# Shaping a nanobody against UPF0235 protein HKL88_03175

The starting design was a 117-residue nanobody directed at UPF0235 protein HKL88_03175 from a Bacteroidia bacterium, or possibly one domain of that protein. All structures and binding outcomes here came from computational prediction, not from measurement.

Target: MLVIFVKVKPGASHNELHVESPNMLSVKIKAKPVDGQANRYLVDYLAEKLNISRSKITIQKGASSRMKRIALGMVQSEWDEILKKISA

Starting nanobody: QVQLQESGGGLVQAGGSLRLSCKASGITVSSYTMTWYRQAPGKERELVALIDSKDDTDTVDSVKGRFTISRDNVQNTVYLEMNNLKPEDTAVYYCNAFSDYSVPDYWGQGTQVTVSS

Modelled complex:
């Protein structure tokens, strides 16, 4: 189980993902920061953008925070490959 | 004007300790997620530790148990206490304030930490 951190900017005009570092993503999502809707939207967006199953993405900490600790159901080498693809 | 000023870096032998400070002006550190990053020569900048506006803290596994982030709201300052330093901790350490999504984060200019074996 690999851990990364995600900065979330809800209520954006478009979805967008930037790699700030190998363990930190910055994500803009169109969903408003209301209840659990933004978190579900975030997970859906990450699954789509990273091309992985939603079941591999767990918010461990920061559900009500704009900085989230996220567990990925993968090993470091798999994450390194994903980073190469989304950074290209 | 927002300014983040790091200090406390330097040269230290392996096994030693340092305490970094990030003094803020123009913002209140208790209202932000404050983060320490580091960048070693030839490497990508990486997150090291954070403290959110609710005083919850987190650290990356490579420094867990060795580094502690804290905040002094009276002095408007964030600290990174680094113990049992290793040569691989050698880097420029940057303070960051995570703010409104409509503006960029605030960054300090960095402080060098060099750990000799």
């Amino acid at each position: 189980m690999l851990v990364i951190f995600v900065k979330v900017k809800p209520g954006a005009s478009h979805n967008e993902l930037h790699v700030e570092s190998p363990n930190m993503l910055s994500v803009k999502i169109k969903a408003k920061p209301v209840d659990g809707q933004a978190n579900r939207y975030l997970v859906d967006y990450l699954a789509e953008k990273l091309n992985i199953s939603r079941s591999k993405i767990t918010i461990q900490k920061g559900a009500s925070s704009r900085m989230k600790r996220i567990a990925l159901g993968m090993v470091q080498s798999e994450w390194d490959e994903i980073l190469k693809k989304i950074s290209a | 004007q927002v300014q983040l000023q790091e200090s406390g870096g330097g040269l230290v032998q392996a096994g030693g300790s340092l305490r970094l400070s990030c003094k803020a002006s123009g913002i209140t550190v208790s209202s932000y997620t404050m983060t320490w990053y580091r960048q070693a020569p030839g490497k990508e900048r990486e997150l090291v530790a954070l403290i959110d506006s609710k005083d919850d803290t987190d650290t990356v596994d490579s420094v867990k148990g060795r580094f502690t982030i804290s905040r002094d709201n009276v002095q408007n300052t964030v600290y990174l206490e680094m113990n049992n330093l290793k040569p691989e901790d050698t880097a420029v350490y940057y303070c960051n304030a995570f703010s409104d999504y409509s503006v960029p984060d605030y960054w300090g200019q960095g402080t060098q930490v060099t750990v000799s074996s």

Residues are numbered sequentially along each chain, without an antibody numbering scheme.

The nanobody initially sat across the target's strands and adjoining loops. In its framework, Glu44 rested on target Pro22, while Leu47 lay against Phe5 and Met24 and hydrogen-bonded to Asn23 through the backbone. In the CDR2 loop, Leu50 covered target Phe5 and Met67, and Asp58 formed a salt bridge with Arg69. In CDR3, Phe98 leaned on target Lys7 and Arg66, Tyr101 met Val8 and Lys9, and Asp105 paired with Lys7, close to the like-charged Glu20.

Each round made one or two swaps in the current lead, the best nanobody up to that point, and was compared with it.

## Round 1

Swapping tyrosine 32 to histidine and threonine 57 to proline was predicted to stabilize the complex, and the variant became the current lead. Position 32, in CDR1, had no steady target contact before or after. Position 57, in CDR2, kept its backbone hydrogen bond to target Lys61. Proline may have stiffened that loop usefully, but the contacts did not explain the gain, and neither swap could be credited alone.

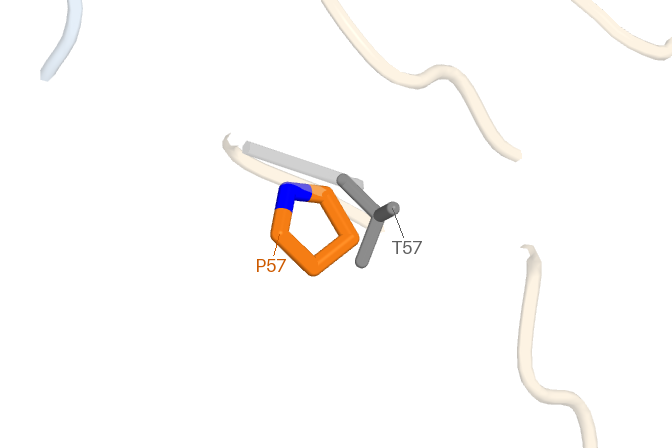
Threonine 57 to proline, with the old side chain gray and the new one orange; target residues, blue in these close-ups, are too distant to appear here. These views use one predicted model apiece and draw its polar contacts as dashes; a bond that most other predictions lack is treated as absent in the text.

## Round 2

With threonine 35 to asparagine and serine 102 to alanine, predicted affinity seemed about the same, so neither swap was kept. Asn35 in CDR1 only brushed target Met67, and position 102 in CDR3 grazed Lys9 with either side chain. Binder Asp100 gained contact with target Arg66, and Leu47 with Met24, without evident benefit.

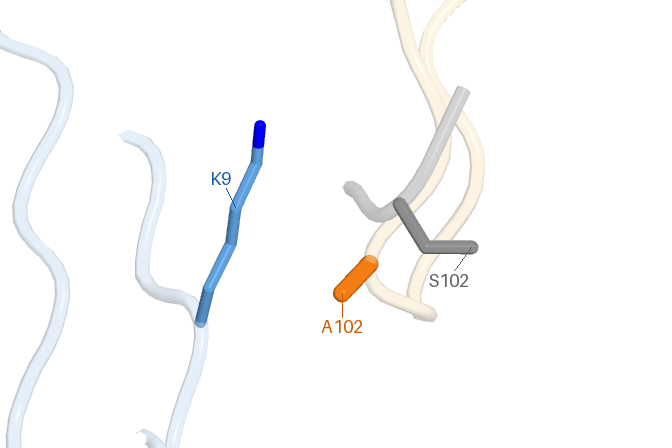
Serine 102 to alanine, beside target Lys9.

## Round 3

The modeled complex suggested that serine 99 to glycine with valine 103 to glycine tightened binding, and both CDR3 swaps were carried forward. Ser99 had only grazed target Arg66, whereas Gly99 made a backbone hydrogen bond to it. Position 103 went from no steady contact to a light touch on the same arginine. Glycine allows backbone angles that other residues resist, so the pair may have let the loop settle closer.

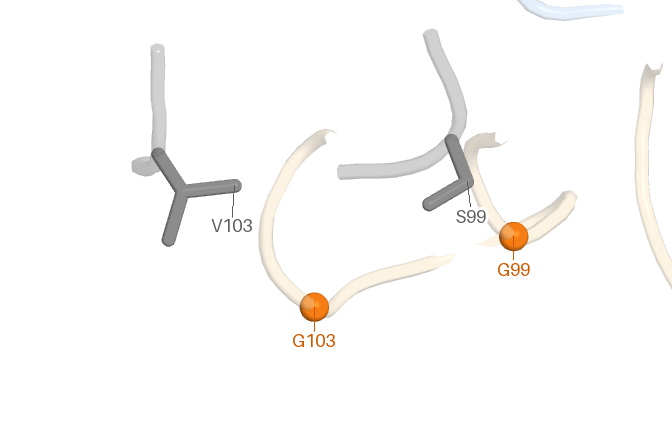
Serine 99 to glycine and valine 103 to glycine, with no target residue near enough to draw.

## Round 4

Given aspartate 58 to glutamine and glycine 99 to tryptophan, the binder was predicted to bind far less readily, and the current lead stood. Gln58 still lay against target Phe5 and Arg69, but this neutral amide lost the salt bridge to Arg69 and the contact with Lys61. Binder Pro57 also lost its bond to Lys61. Trp99 retained the backbone bond to target Arg66. Lost charge, added bulk in CDR3, or both could have been responsible.

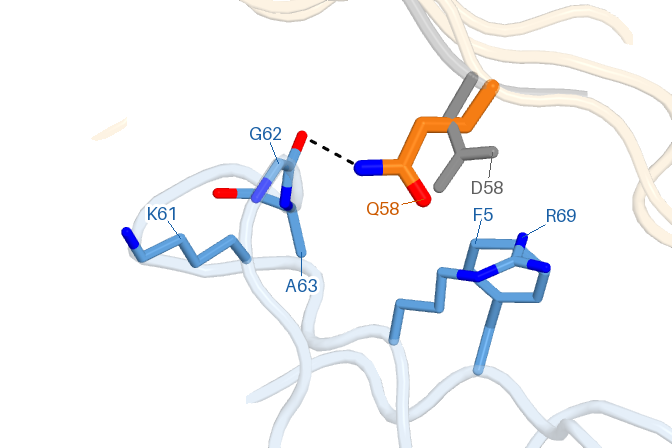
Aspartate 58 to glutamine, with target Phe5, Lys61, Gly62, Ala63 and Arg69.

## Round 5

The variant carrying aspartate 58 to glutamate and aspartate 105 to glutamate was expected to lose a great deal of affinity and was dropped. Both charges survived: Glu58 paired with target Arg69 and now Lys61 too, while Glu105 still paired with Lys7. However, binder Pro57 lost its bond to target Lys61, Val60 left Phe5, and Asp61 lost a salt bridge to Arg69. An extra carbon in an acidic side chain may have displaced these neighbors.

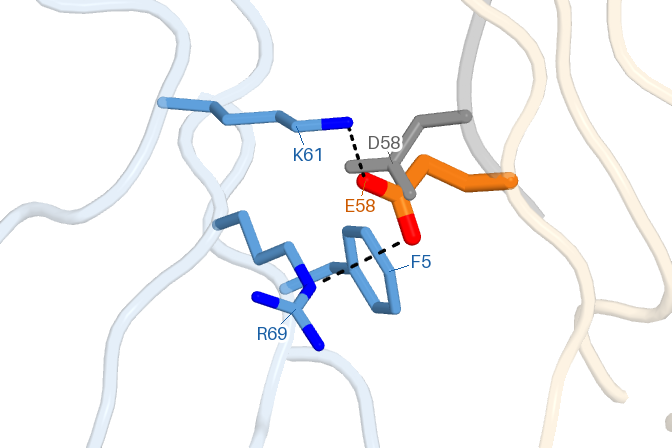
Aspartate 58 to glutamate, with target Phe5, Lys61 and Arg69.

## Round 6

Proline 104 to glycine stabilized the predicted complex and gave a new current lead. This CDR3 position made no steady target contact in either form, yet the pose shifted. Binder Thr33 gained contact with target Met67, and framework Tyr37 hydrogen-bonded to Glu20 and settled against Ser21. In exchange, binder Leu47 and Val60 left Phe5, and Pro57 lost its bond to Lys61. Removing proline's rigid ring probably freed the loop and allowed a better overall seating.

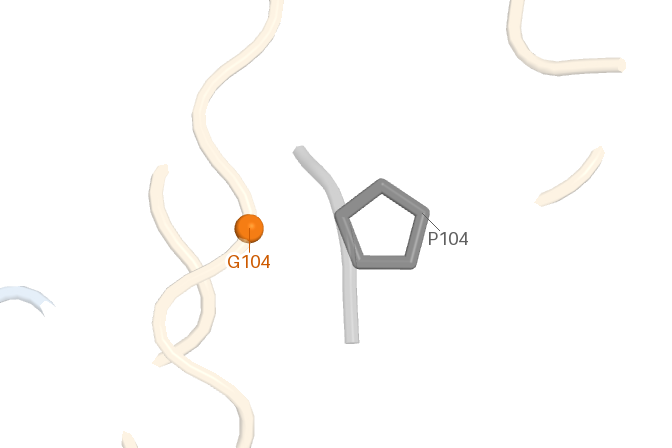
Proline 104 to glycine, with no target residue near enough to draw.

## Round 7

After threonine 28 to isoleucine, computed affinity appeared essentially unchanged, and the swap was not adopted. Neither side chain at this CDR1 position steadily touched the target, so the added hydrophobic surface apparently had nothing to cover.

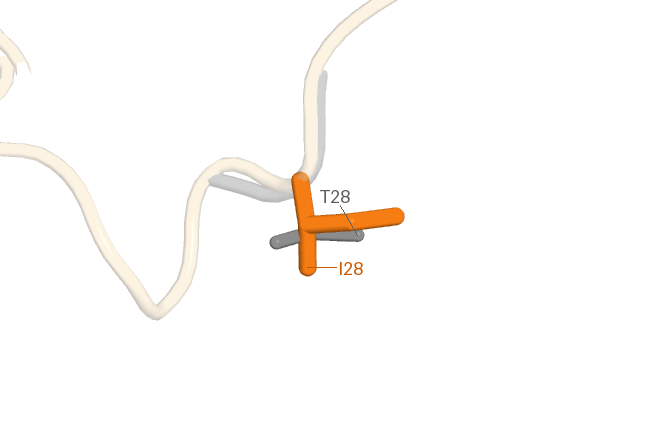
Threonine 28 to isoleucine, with no target residue near enough to draw.

## Round 8

Modeling indicated that threonine 33 to isoleucine with tyrosine 101 to aspartate loosened binding, and both were discarded. Ile33 in CDR1 kept the contact with target Met67 and added Arg66. Asp101 in CDR3 lost the tyrosine's backbone bond to Arg66 and merely skimmed Pro10. Elsewhere, binder Tyr37 left target Ser21, Phe98 left Met67, and Leu47 moved from Met24 back to Phe5 and Asn23. Part of the previous seating thus seemed to have come undone.

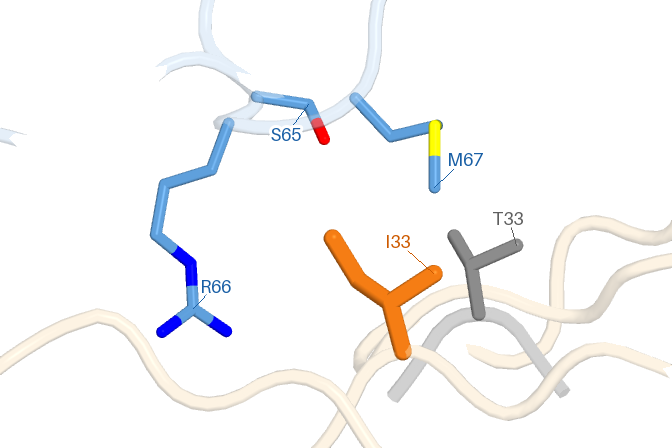
Threonine 33 to isoleucine, with target Ser65, Arg66 and Met67.

## Round 9

Bearing threonine 28 to isoleucine and threonine 33 to isoleucine, the nanobody was predicted to bind less readily, so the current lead stayed. Ile28 remained off the interface and Ile33 stayed on target Met67. Again binder Tyr37 lost Ser21, Phe98 lost Met67, and Leu47 traded Met24 for Phe5. Since the swap at 28 had been neutral alone, Ile33 was the likelier cause, perhaps being too large or too nonpolar for threonine's place.

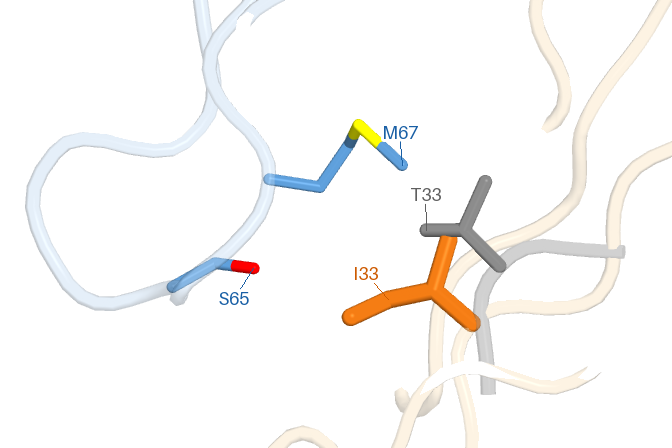
Threonine 33 to isoleucine, with target Ser65 and Met67.

## Round 10

The variant with glycine 99 to aspartate and tyrosine 101 to aspartate was expected to lose affinity and was set aside. Gly99, which by now only brushed target Arg66, gave way to an aspartate with no steady contact. Asp101 lost the backbone bond to Arg66, just grazing it and Pro10. Binder Asn96 lost its hydrogen bond to target Lys7, and Tyr37 and Leu47 slipped as before. Placing acids near an arginine had produced no salt bridge to it.

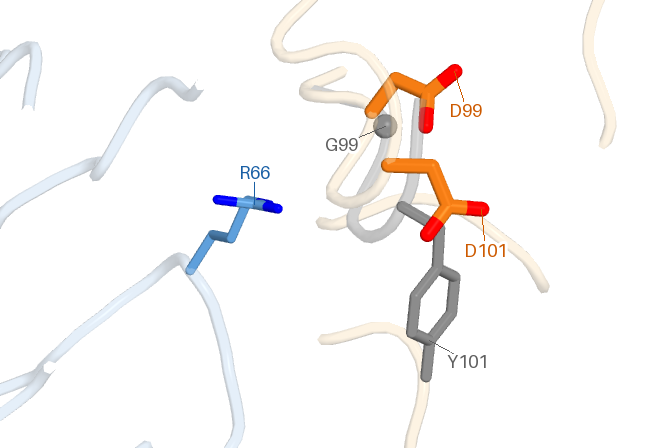
Glycine 99 to aspartate and tyrosine 101 to aspartate near target Arg66, with the old binder laid onto the new pose.

## Round 11

Leucine 50 to glycine with asparagine 96 to histidine strongly destabilized the modeled complex and went no further. Leu50 had covered target Phe5, whereas Gly50 only brushed Met67. His96 in CDR3 lay against target Arg69 instead of bonding to Lys7. The pose shifted, binder Asp58 lost its packing against Arg69, and Phe98 left Lys9 and Met67. Losing either the hydrophobic contact or the hydrogen bond could have unseated the nanobody.

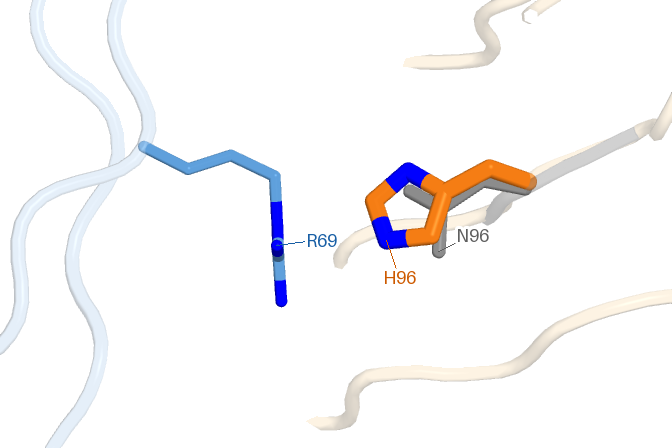
Asparagine 96 to histidine beside target Arg69, with the old binder laid onto the new pose.

## Round 12

With threonine 33 to isoleucine and glycine 99 to aspartate, predicted affinity seemed lower, and neither was retained. Locally little changed: Ile33 still met target Met67, and Asp99 grazed Arg66. Farther away, binder Tyr37 lost both Glu20 and Ser21, and Leu47 again left Met24. Its renewed contacts with target Phe5 and Asn23, and that of Leu50 with Met67, evidently did not compensate.

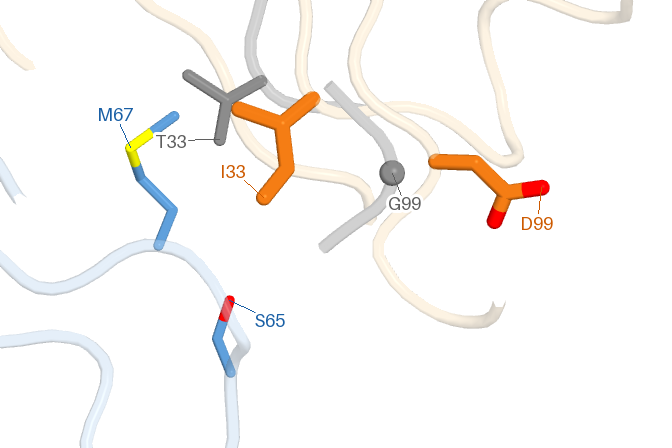
Threonine 33 to isoleucine and glycine 99 to aspartate, with target Ser65 and Met67.

## Round 13

The model suggested that glycine 99 to aspartate, on its own, loosened binding greatly, so glycine stayed. Asp99 found no steady partner, and neighboring Asp100 lost its backbone bond to target Ser65. Binder Tyr37 and Leu47 again let go of Ser21 and Met24. This isolated the swap as harmful, plausibly because the loop needed glycine's flexibility or small size. The contacts did not explain why the penalty had been milder in the paired variants.

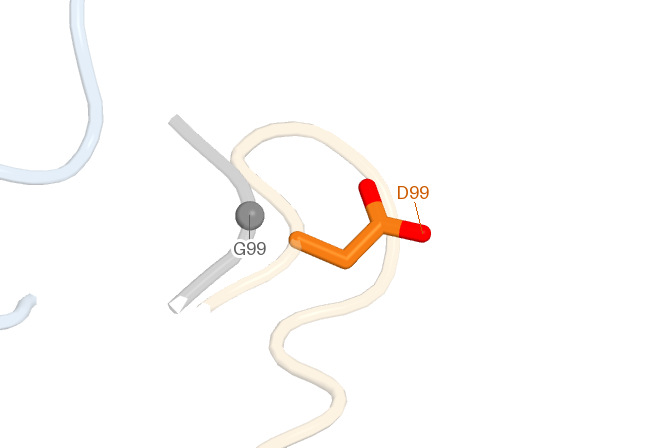
Glycine 99 to aspartate, with no target residue near enough to draw.

## Round 14

Carrying aspartate 55 to glycine and tyrosine 101 to aspartate, the binder was predicted to bind about as before, and the current lead remained. Position 55 in CDR2 had no steady contact either way. Asp101 this time preserved the backbone bond to target Arg66, although binder Asp100 lost its bond to Ser65. Unless the two swaps offset each other, the tyrosine ring was dispensable, which pointed toward the partner swaps in rounds 8 and 10.

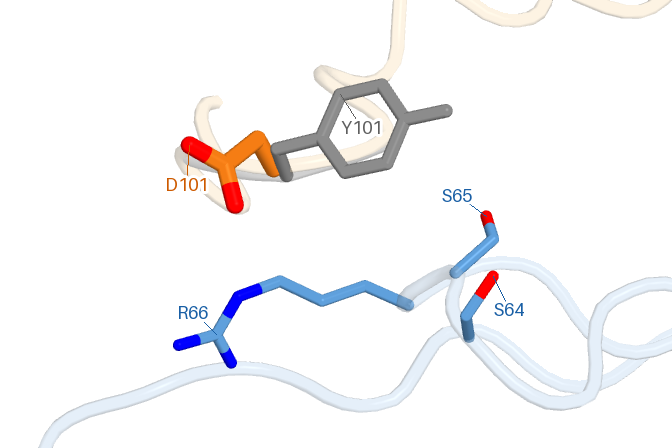
Tyrosine 101 to aspartate, with target Ser64, Ser65 and Arg66.

## Round 15

The variant combining aspartate 58 to glutamate and phenylalanine 98 to glycine was expected to lose much of its affinity and was rejected. Glu58 preserved the salt bridges to target Lys61 and Arg69. Phe98 had lain against target Lys7, Lys9, Arg66 and Met67, and glycine kept none of these contacts. The pose shifted, breaking the bonds from binder Tyr37 to Glu20 and Asn96 to Lys7. Losing the ring was a plausible cause, though Glu58 had also featured in round 5's large loss.

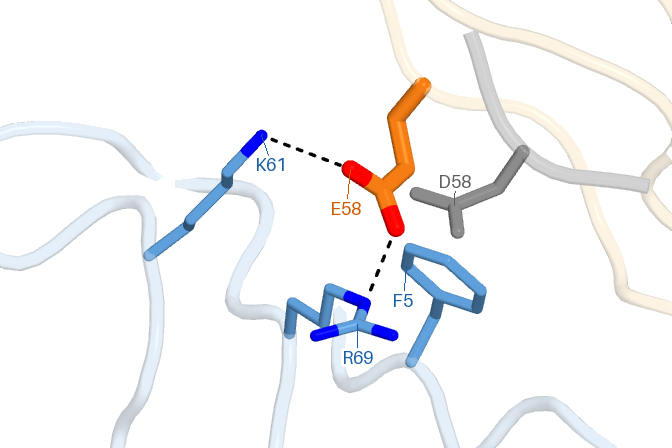
Aspartate 58 to glutamate, with target Phe5, Lys61 and Arg69.

## Round 16

Phenylalanine 98 to isoleucine with tyrosine 101 to methionine destabilized the computed complex, and the pair was not kept. Ile98 held target Lys7 and Arg66 but lost Lys9 and Met67. Met101 spread over target Val8, Pro10, Pro33, Ser64 through Arg66, and Lys68, bonding backbone to backbone with Ser64. Yet the pose shifted, and binder Tyr37 and Asn96 lost their hydrogen bonds. Methionine's broad reach apparently could not make up for those losses.

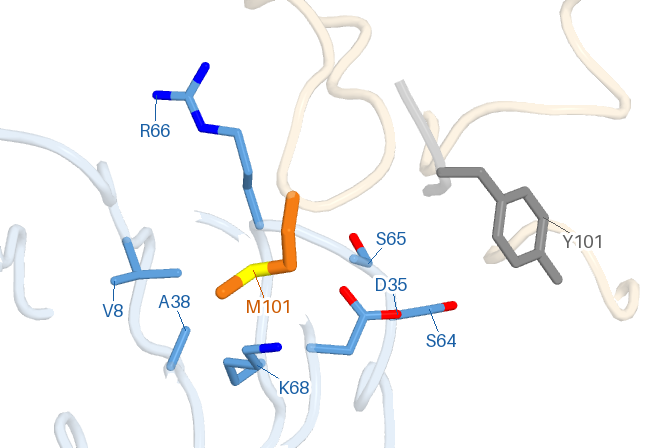
Tyrosine 101 to methionine, with target Val8, Asp35, Ala38, Ser64, Ser65, Arg66 and Lys68, and the old binder laid onto the new pose.

## Round 17

With threonine 33 to tyrosine and leucine 50 to methionine, predicted affinity appeared far lower, and both were dropped. Tyr33 kept target Met67 and added a hydrogen bond to Ser65, while Met50 reached both Phe5 and Met67. Meanwhile binder Asp100 lost its bond to Ser65, Asp58 its packing against Arg69, and Leu47 its hold on Met24. The longer side chains may have crowded the area around Met67.

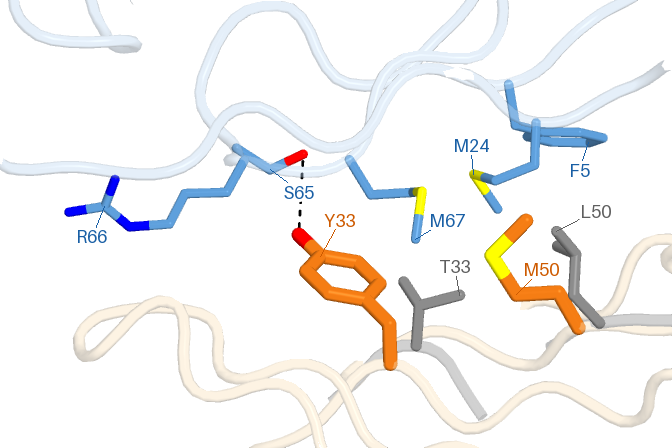
Leucine 50 to methionine and threonine 33 to tyrosine, with target Phe5, Met24, Ser65, Arg66 and Met67.

## The final design and what the target wants

The best design overall came from round 6 and carried His32, Pro57, Gly99, Gly103 and Gly104. It was predicted to bind far better than the start, with a confidently modeled interface.

Final nanobody: QVQLQESGGGLVQAGGSLRLSCKASGITVSSHTMTWYRQAPGKERELVALIDSKDDPDTVDSVKGRFTISRDNVQNTVYLEMNNLKPEDTAVYYCNAFGDYSGGDYWGQGTQVTVSS

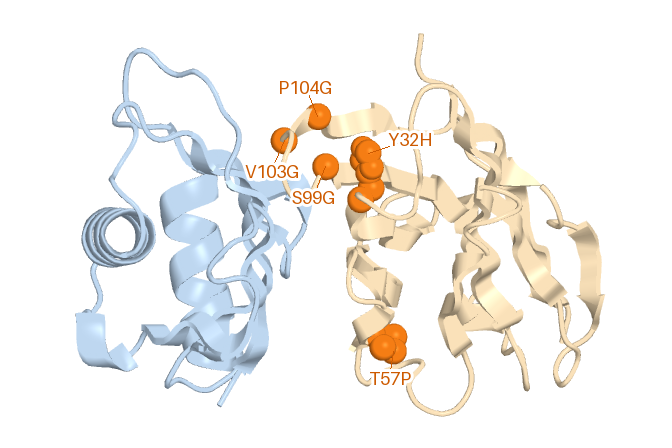
The final complex, with the target pale blue, the binder pale orange, and side chains that differ from the start shown as orange spheres.

The predictions favored acidic groups facing the target's basic residues: binder Asp56 at Lys61, Asp58 at Lys61 and Arg69, and Asp105 at Lys7 and Lys9, despite nearby Glu20. Between them, they favored an aromatic ring at binder 98, lying against target Lys7, Lys9, Arg66 and Met67. Binder Leu50 on Phe5, Leu47 on Met24 and a small Thr33 on Met67 supplied further packing. Hydrogen bonds ran from binder Tyr37 to Glu20 and from Asn96 to Lys7, and backbone bonds tied positions 100 and 101 to target Ser65 and Arg66.

The predictions also favored a pliable CDR3, with the clearest evidence for glycine at 99 and 104. They disfavored aspartate at 99 and, judging from paired swaps, larger residues at 33, glutamine or glutamate at 58, and replacing Leu50, Asn96 or Phe98. Above all, they favored preserving the seating of Tyr37 by target Glu20 and Ser21 and of Leu47 on Met24, since new local contacts repeatedly failed to make up for disturbing it.